# Notebook: redesigning a minibinder against HipA protein

Target, HipA protein (possibly one domain of it): MRKARVLVNNIEAGILEESETGKYLFNYHAGYEGAPVSLTMPLANKRYEFDKFPPFFEGLLPEGIMLEALLRKYKIDRNDYFGQLIKVGQDVVGAVVIEEFK

Starting binder, 70 residues: GMTLVEALEAFEYKILKSRGRAFILNLTIDDPELAEEVKRKIEEGYPDLLEKGLTVKYEDNILVIVFRPQ

Structure prediction before any mutation:
């Protein structure tokens, strides 16, 4: 199981978890009242489950030449989306930052 | 037709993959009430982009989203 902290505008909004079976869970922290991580994950629901890598976080991943450079530099499997997210998870037009969580 | 979630996902994916560059995104939405809800949620969710040159208009069953950074 791997976990990542998800920050919005420098405030920790919640935790993204990858299970050993390749499923994903995002939980907003109980007291979080800032902007939602995504318009598709409103704060009204505190818990979001995904059978595959969540679309919003997939949008943060590099593509093309930048992806190939990342995979080579850190020796990350092309299908390891969570591993890619930890290395580059930053929303250049928004305020979402991803940090590794042990 | 397209749902609220699908429209918002398409929009957010587009802005993330565009990396701050200009873009045009057209979403076919037959229901004017749905189009207005999508427009409202985009404008409420991304006020900084509106300030930087994002426009959202609904014409002829198409929600036309244009970003021209200034």
């Amino acid at each position: 199981m791997r976990k990542a902290r998800v920050l919005v505008n420098n405030i920790e909004a919640g935790i993204l978890e990858e299970s050993e079976t390749g499923k994903y869970l995002f939980n907003y922290h109980a007291g979080y009242e800032g902007a939602p991580v995504s318009l598709t994950m409103p704060l009204a629901n505190k818990r979001y489950e995904f059978d595959k890598f969540p679309p919003f976080f997939e949008g943060l991943l590099p593509e093309g030449i930048m992806l190939e450079a990342l995979l080579r530099k850190y020796k990350i499997d092309r299908n390891d989306y969570f591993g890619q997210l930890i290395k580059v998870g930053q929303d250049v037009v928004g305020a979402v930052v991803i940090e590794e969580f042990k | 037709g397209m749902t609220l979630v699908e429209a918002l996902e398409a929009f957010e994916y587009k802005i993330l993959k565009s990396r701050g560059r200009a873009f045009i995104l057209n979403l076919t939405i037959d229901d004017p009430e749905l189009a207005e809800e999508v427009k409202r949620k985009i404008e409420e969710g991304y006020p900084d982009l509106l300030e930087k040159g994002l426009t959202v208009k609904y014409e002829d069953n198409i929600l036309v989203i244009v970003f021209r950074p200034q």

All structures and all changes in binding below were computed by a model that judges predicted interfaces; none were measured.

## The first helix and the loop after it

The first mutant was E12→D/R19→H. In the parent, E12, in the binder's first helix, hydrogen-bonded to target S38 and to the backbone of L39, and lay against S38, L39 and F56. R19, in the loop after that helix, hydrogen-bonded to the backbone of target L60 and L61. The double mutant is predicted to bind far worse, and the parent stayed. The model gave no reliable pose, so there were no new contacts to read. Aspartate keeps glutamate's charge but is shorter, so it may not have reached as well; the histidine could equally be to blame.

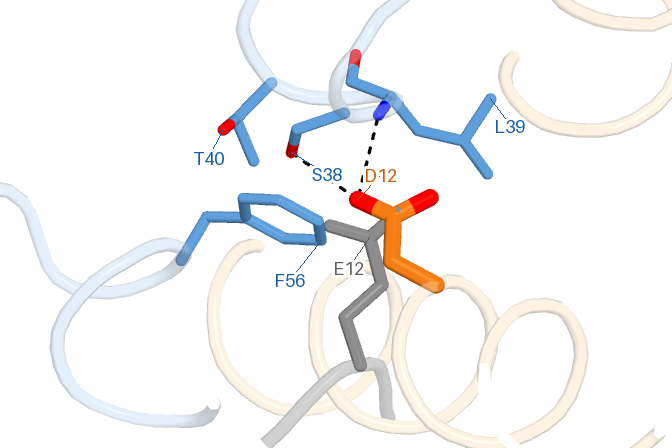
E12→D in orange over the old side chain in gray, with target residues S38, L39, T40 and F56 in blue. In every panel, a dashed line is a polar contact in that particular model; the text goes by what most predictions agree on, which may be fewer bonds.

The next mutant, L8→Y/L49→V, changed a first-helix leucine that covered target L39 and a third-helix leucine that only grazed V93. Predicted affinity was essentially unchanged, so the parent was kept. Y8 still covered L39 and reached T40, while V49 had no lasting contact. Elsewhere, Y13 gained contact with target E58, R19 with M66 and E44 with L39, but E9 lost P55, and E12 lost its contact with S38 and its bond to the L39 backbone. Tyrosine's large, partly nonpolar ring probably replaced leucine's cover on L39, with gains and losses elsewhere roughly cancelling.

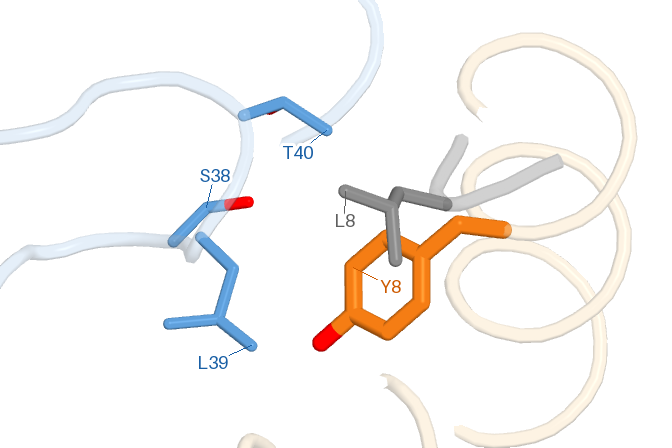
L8→Y beside target residues S38, L39 and T40.

L8→M/K17→W came next. L8 lay on target L39. K17, near the end of the first helix, formed a salt bridge with target E63, hydrogen-bonded to the backbone of E58 and L61, and rested against G59 and E63. This pair is predicted to be severely damaging, and the parent stayed. No dependable pose emerged. Tryptophan has no positive charge to pair with E63, a likely part of the loss, although the methionine changed at the same time.

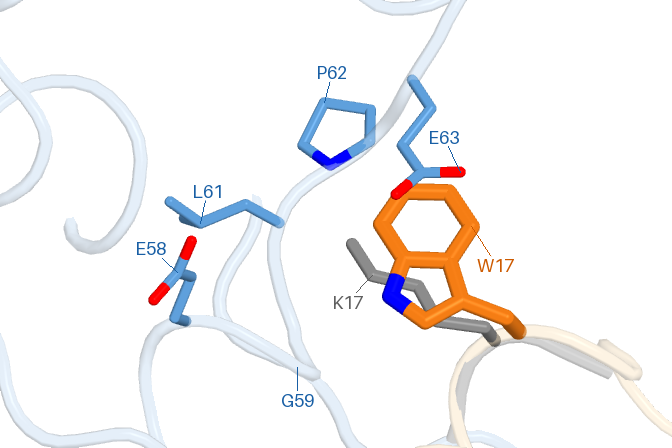
K17→W laid onto the parent's pose, with target residues E58, G59, L61, P62 and E63.

## Positions 9, 15 and 16

E9→Q/L16→N altered two more first-helix residues. E9 touched target T40 and P55; L16 sat against F56, G59, L60 and D91. The mutant is a better predicted binder and became the new parent. Q9 kept both of the old contacts. N16 gave up F56's side and D91 as packing partners, stayed against G59 and L60, and hydrogen-bonded to the backbone of F56. R19 lost its bond to the L61 backbone. A polar amide can satisfy a backbone group that leucine cannot, which may explain the gain, but the two mutations were not separated.

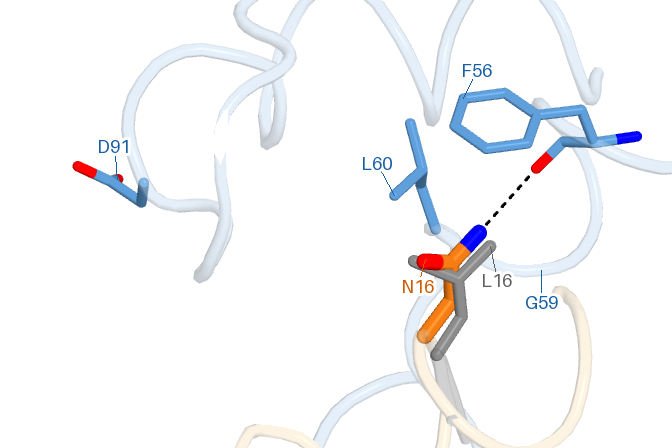
L16→N with target residues F56, G59, L60 and D91.

From this parent, Q9→D/I15→L was tried. Q9 touched target T40 and P55, while I15 had no steady contact with the target. Predicted affinity rose again, and the double mutant replaced its parent. D9 hydrogen-bonded to T40 and still touched P55; L15, like the isoleucine, made no lasting contact. E12 lost its hydrogen bond to S38. The new bond to T40 is a plausible source of the gain, though the contacts cannot show what L15 contributed.

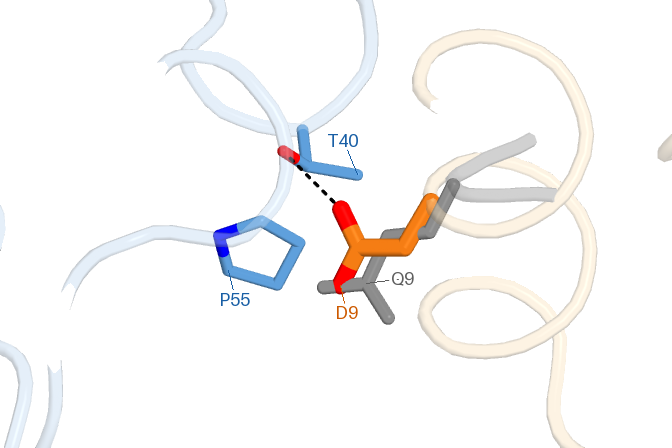
Q9→D with target residues T40 and P55.

## The middle of the first helix

E12→D/N16→D put aspartate at two positions. In the new parent, E12 lay against target S38, L39 and F56 and hydrogen-bonded to the L39 backbone; N16 held the F56 backbone and touched G59 and L60. The mutant is a far poorer predicted binder, so the parent was retained. The model could not place it reliably. Aspartate at 16 swaps a neutral amide for a negative charge, and at 12 it shortens the side chain; either could have hurt.

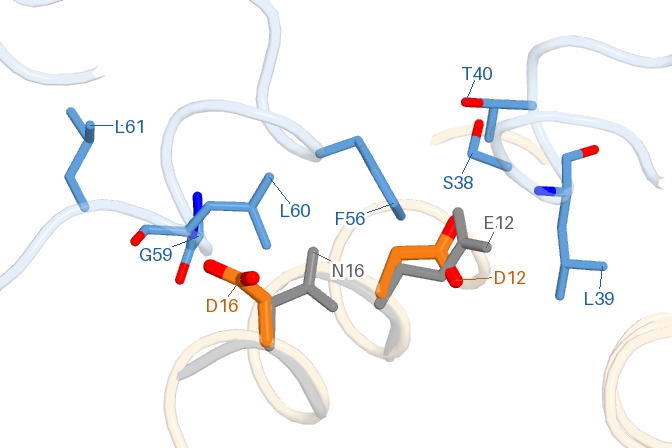
E12→D and N16→D laid onto the parent's pose, with target residues S38, L39, T40, F56, G59, L60 and L61.

E12→N/K41→W paired the same glutamate, with its contacts to target S38, L39 and F56 and its bond to the L39 backbone, with a second-helix lysine that only brushed L39. Predicted affinity fell sharply, and the parent stayed. Again no trustworthy pose was found. Asparagine is both shorter than glutamate and uncharged, so it may have replaced E12 poorly, but a bulky tryptophan at 41 was introduced too.

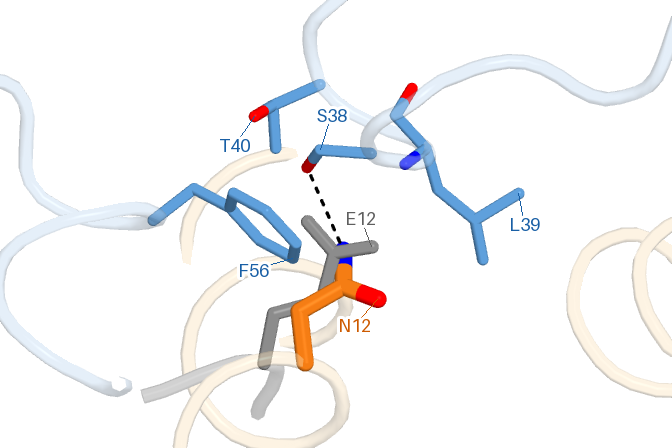
E12→N with target residues S38, L39, T40 and F56.

In E12→K/N16→Y, both residues that hydrogen-bonded to target backbone, E12 to L39 and N16 to F56, were replaced. The result is predicted to be strongly damaging, leaving the parent in place. No pose could be relied on. Lysine reverses the charge at 12, and tyrosine is much larger than asparagine; one or both probably fitted badly.

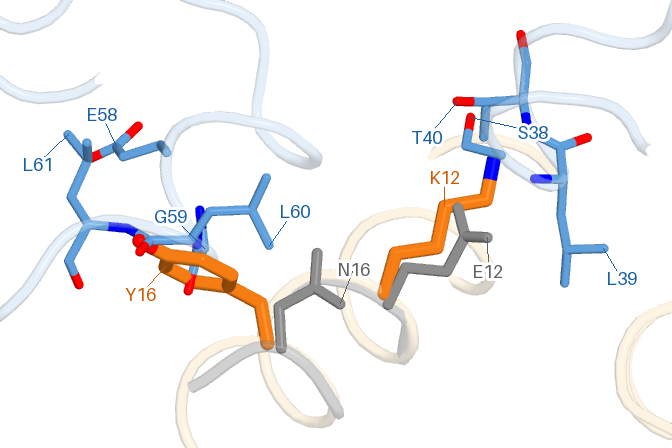
E12→K and N16→Y laid onto the parent's pose, with target residues S38, L39, T40, E58, G59, L60 and L61.

## K17 and its surroundings

K17→E/Y46→V changed the lysine that was salt-bridged to target E63. Its side chain also hydrogen-bonded to the backbone of E58 and L61, and its own backbone bonded to that of G59. Y46, in a binder loop, covered L39. The mutant is predicted to bind far worse, and the parent was kept. E17 retained only the backbone bond to G59 and sat near the like-charged E63; V46 had no steady contact. Some contacts appeared: F11 on L39, E12 hydrogen-bonded to S38, and Y13 to E63. They did not compensate. Replacing attraction with repulsion at E63 is a likely cause, with the loss of Y46 a possible second.

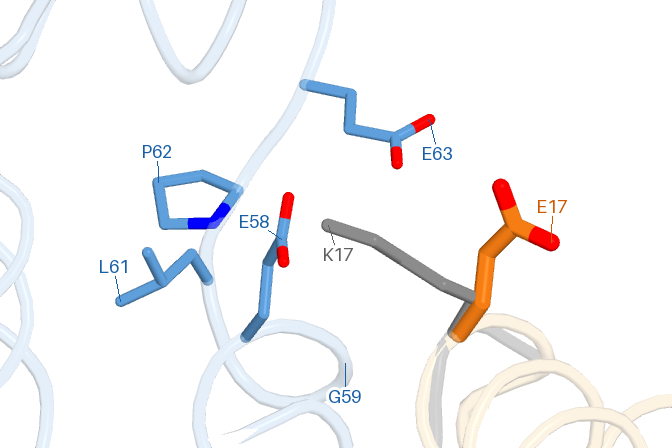
K17→E with target residues E58, G59, L61, P62 and E63.

E12→G/K17→V removed two charged side chains: E12, which touched target S38, L39 and F56 and bonded to the L39 backbone, and K17, with its salt bridge to E63 and bonds to the backbone of E58 and L61. Predicted affinity dropped steeply; the parent remained. The model offered no reliable pose. Neither glycine nor valine has a side chain able to make those polar contacts, which fits the result without dividing the blame.

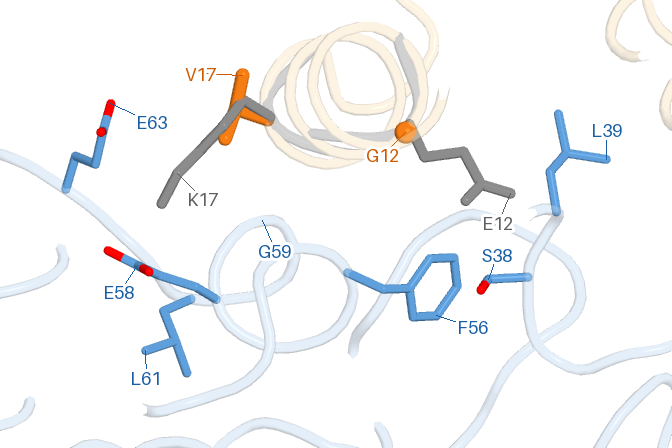
E12→G and K17→V laid onto the parent's pose, with target residues S38, L39, F56, E58, G59, L61 and E63.

## Around Y13

E12→K/Y13→E joined a charge reversal at the glutamate beside target S38, L39 and F56 with the loss of Y13, a first-helix tyrosine lying against E58 and G59. The mutant is predicted to be far worse, so the parent stayed. It too lacked a dependable pose. Glutamate at 13 would place a negative charge in the neighborhood of negative E58, an unfavorable pairing, though K12 may have been just as harmful.

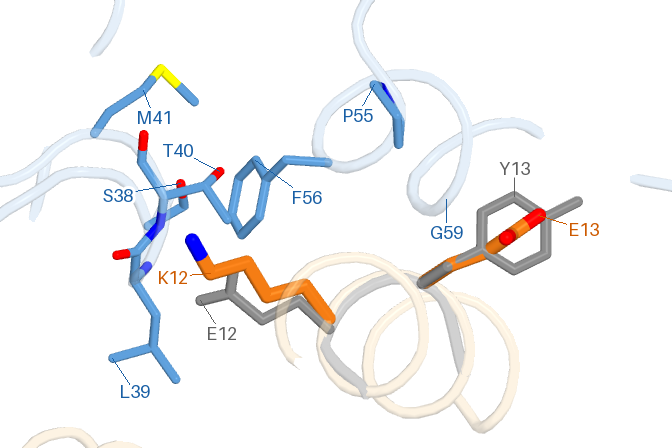
E12→K and Y13→E laid onto the parent's pose, with target residues S38, L39, T40, M41, P55, F56 and G59.

Y13→K/N16→L replaced the same tyrosine, and also the asparagine that bonded to the F56 backbone and touched target G59 and L60. This was a much poorer predicted binder, and the parent was carried on. K13 scarcely met E58 and no longer covered G59. L16 lay against F56, G59 and L60 but could not make asparagine's hydrogen bond. E12 regained a bond to S38. The lost aromatic cover and lost polar bond both fit the drop.

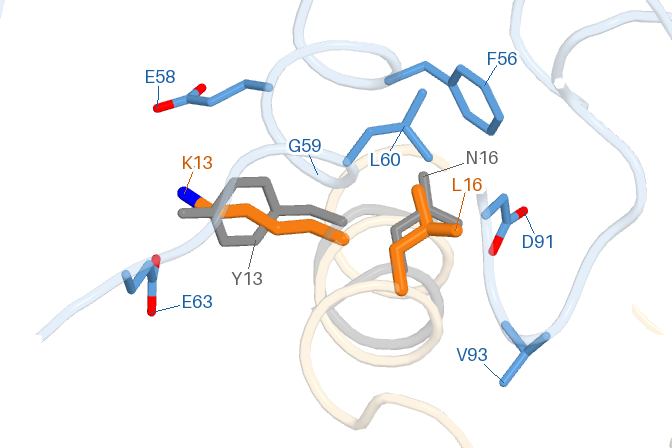
Y13→K and N16→L with target residues F56, E58, G59, L60, E63, D91 and V93.

E12→D/Y13→F made two milder substitutions, at the glutamate contacting target S38, L39 and F56 and the tyrosine contacting E58 and G59. Even so, predicted affinity fell by a large margin, and the parent held. No pose was reliable. Phenylalanine keeps the ring but lacks the hydroxyl, while aspartate is again the shorter acid; the pair does not show which mattered more.

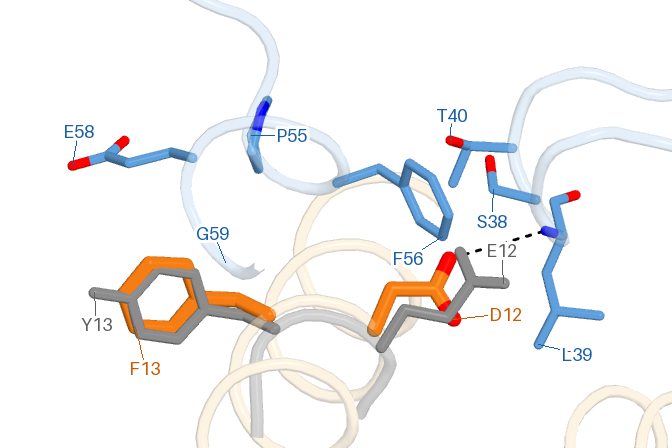
E12→D and Y13→F with target residues S38, L39, T40, P55, F56, E58 and G59.

## The side facing L39, and N16

E12→G/Y46→K took away E12's contacts with target S38, L39 and F56 and its bond to the L39 backbone, and replaced the loop tyrosine covering L39. It is predicted to bind far worse; the parent was unchanged. G12 had no steady contact, whereas K46 still lay on L39. F11 also reached L39, and N16 gained contact with F56. Since position 46 kept its contact, the missing glutamate side chain is the likelier cause, though not a proven one.

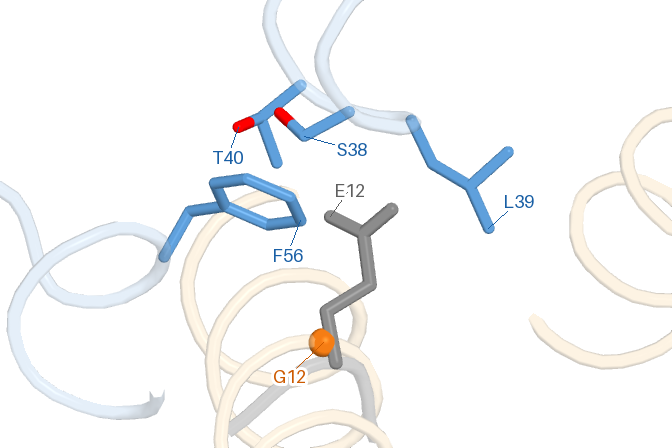
E12→G with target residues S38, L39, T40 and F56.

L8→Y/N16→L brought back tyrosine at 8, where leucine covered target L39, and leucine at 16, where asparagine bonded to the F56 backbone and touched G59 and L60. The combination is predicted to be highly damaging, and the parent was retained. There was no reliable pose. Y8 had been tolerated in the starting design, so losing N16's polar group is the more likely problem, allowing for the different background.

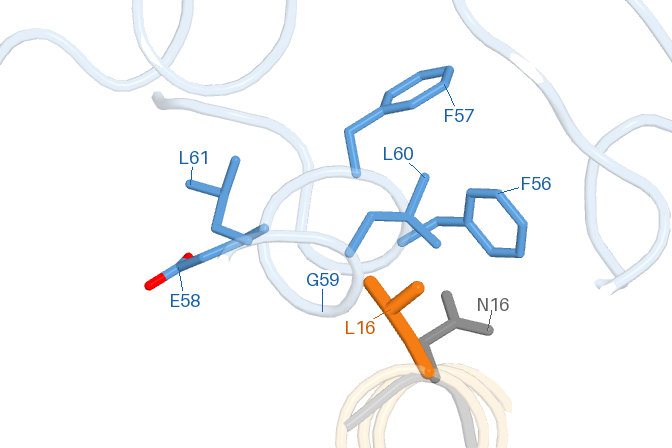
N16→L laid onto the parent's pose, with target residues F56, F57, E58, G59, L60 and L61.

L4→K/K41→I changed a first-helix leucine without steady target contact and the second-helix lysine that grazed target L39. The pair is predicted to be tolerated, with affinity about level, and the parent was kept. K4 still made no lasting contact. I41 settled on L39, as did F11, and E12 bonded to S38. The contacts do not explain why these additions brought no predicted gain.

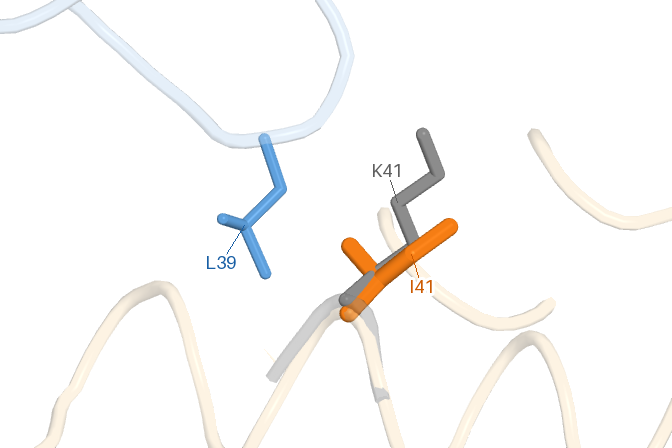
K41→I with target residue L39.

L8→M/D9→E altered the leucine on target L39 and the aspartate that hydrogen-bonded to T40 and touched P55. The mutant is predicted to bind worse, though not drastically so, and the parent stayed. M8 covered L39 and T40, and E12 gained a bond to S38, but E9 kept only P55. The longer acid's lost bond to T40 may account for the decline; methionine's share is unknown.

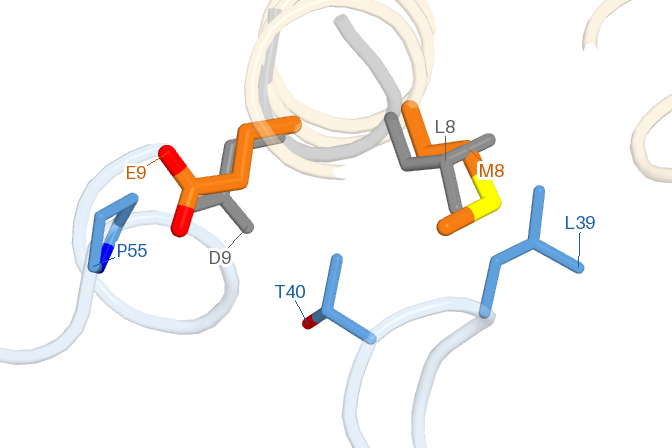
L8→M and D9→E with target residues L39, T40 and P55.

## The resulting interface

The best design overall was the parent carrying E9→D, I15→L and L16→N, predicted to bind far better than the starting binder.

Final binder: GMTLVEALDAFEYKLNKSRGRAFILNLTIDDPELAEEVKRKIEEGYPDLLEKGLTVKYEDNILVIVFRPQ

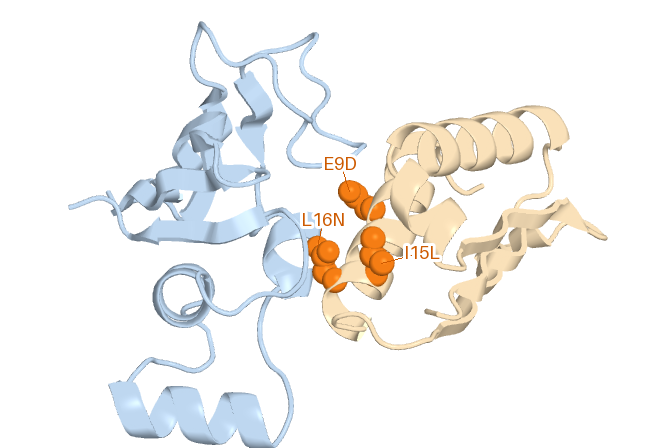
The whole final complex, target in pale blue and binder in pale orange, with the side chains that differ from the start as orange spheres.

## What this target wants from a binder

The predictions favor a first helix that combines polar and nonpolar contacts. At position 12, they favor glutamate: aspartate, asparagine, lysine and glycine all appeared in much poorer mutants, suggesting that both length and negative charge matter, though each came with another mutation. At 17, they favor a positive lysine facing target E63; tryptophan, valine and especially like-charged glutamate are best avoided.

At 16, asparagine suits the exposed F56 backbone better than leucine, aspartate or tyrosine appeared to, again judging from paired mutations. At 9, a short acid that can bond to T40 looks best. At 13, tyrosine against E58 and G59 is the safest choice, since lysine, glutamate and phenylalanine all occurred in failing pairs.

Target L39 favors nonpolar cover from L8, with tyrosine tolerated there once, and from Y46, whose role was never isolated. More contact with L39 alone did not raise predicted affinity. The broader lesson is to match charge, length and polarity to each part of the target before adding greasy surface.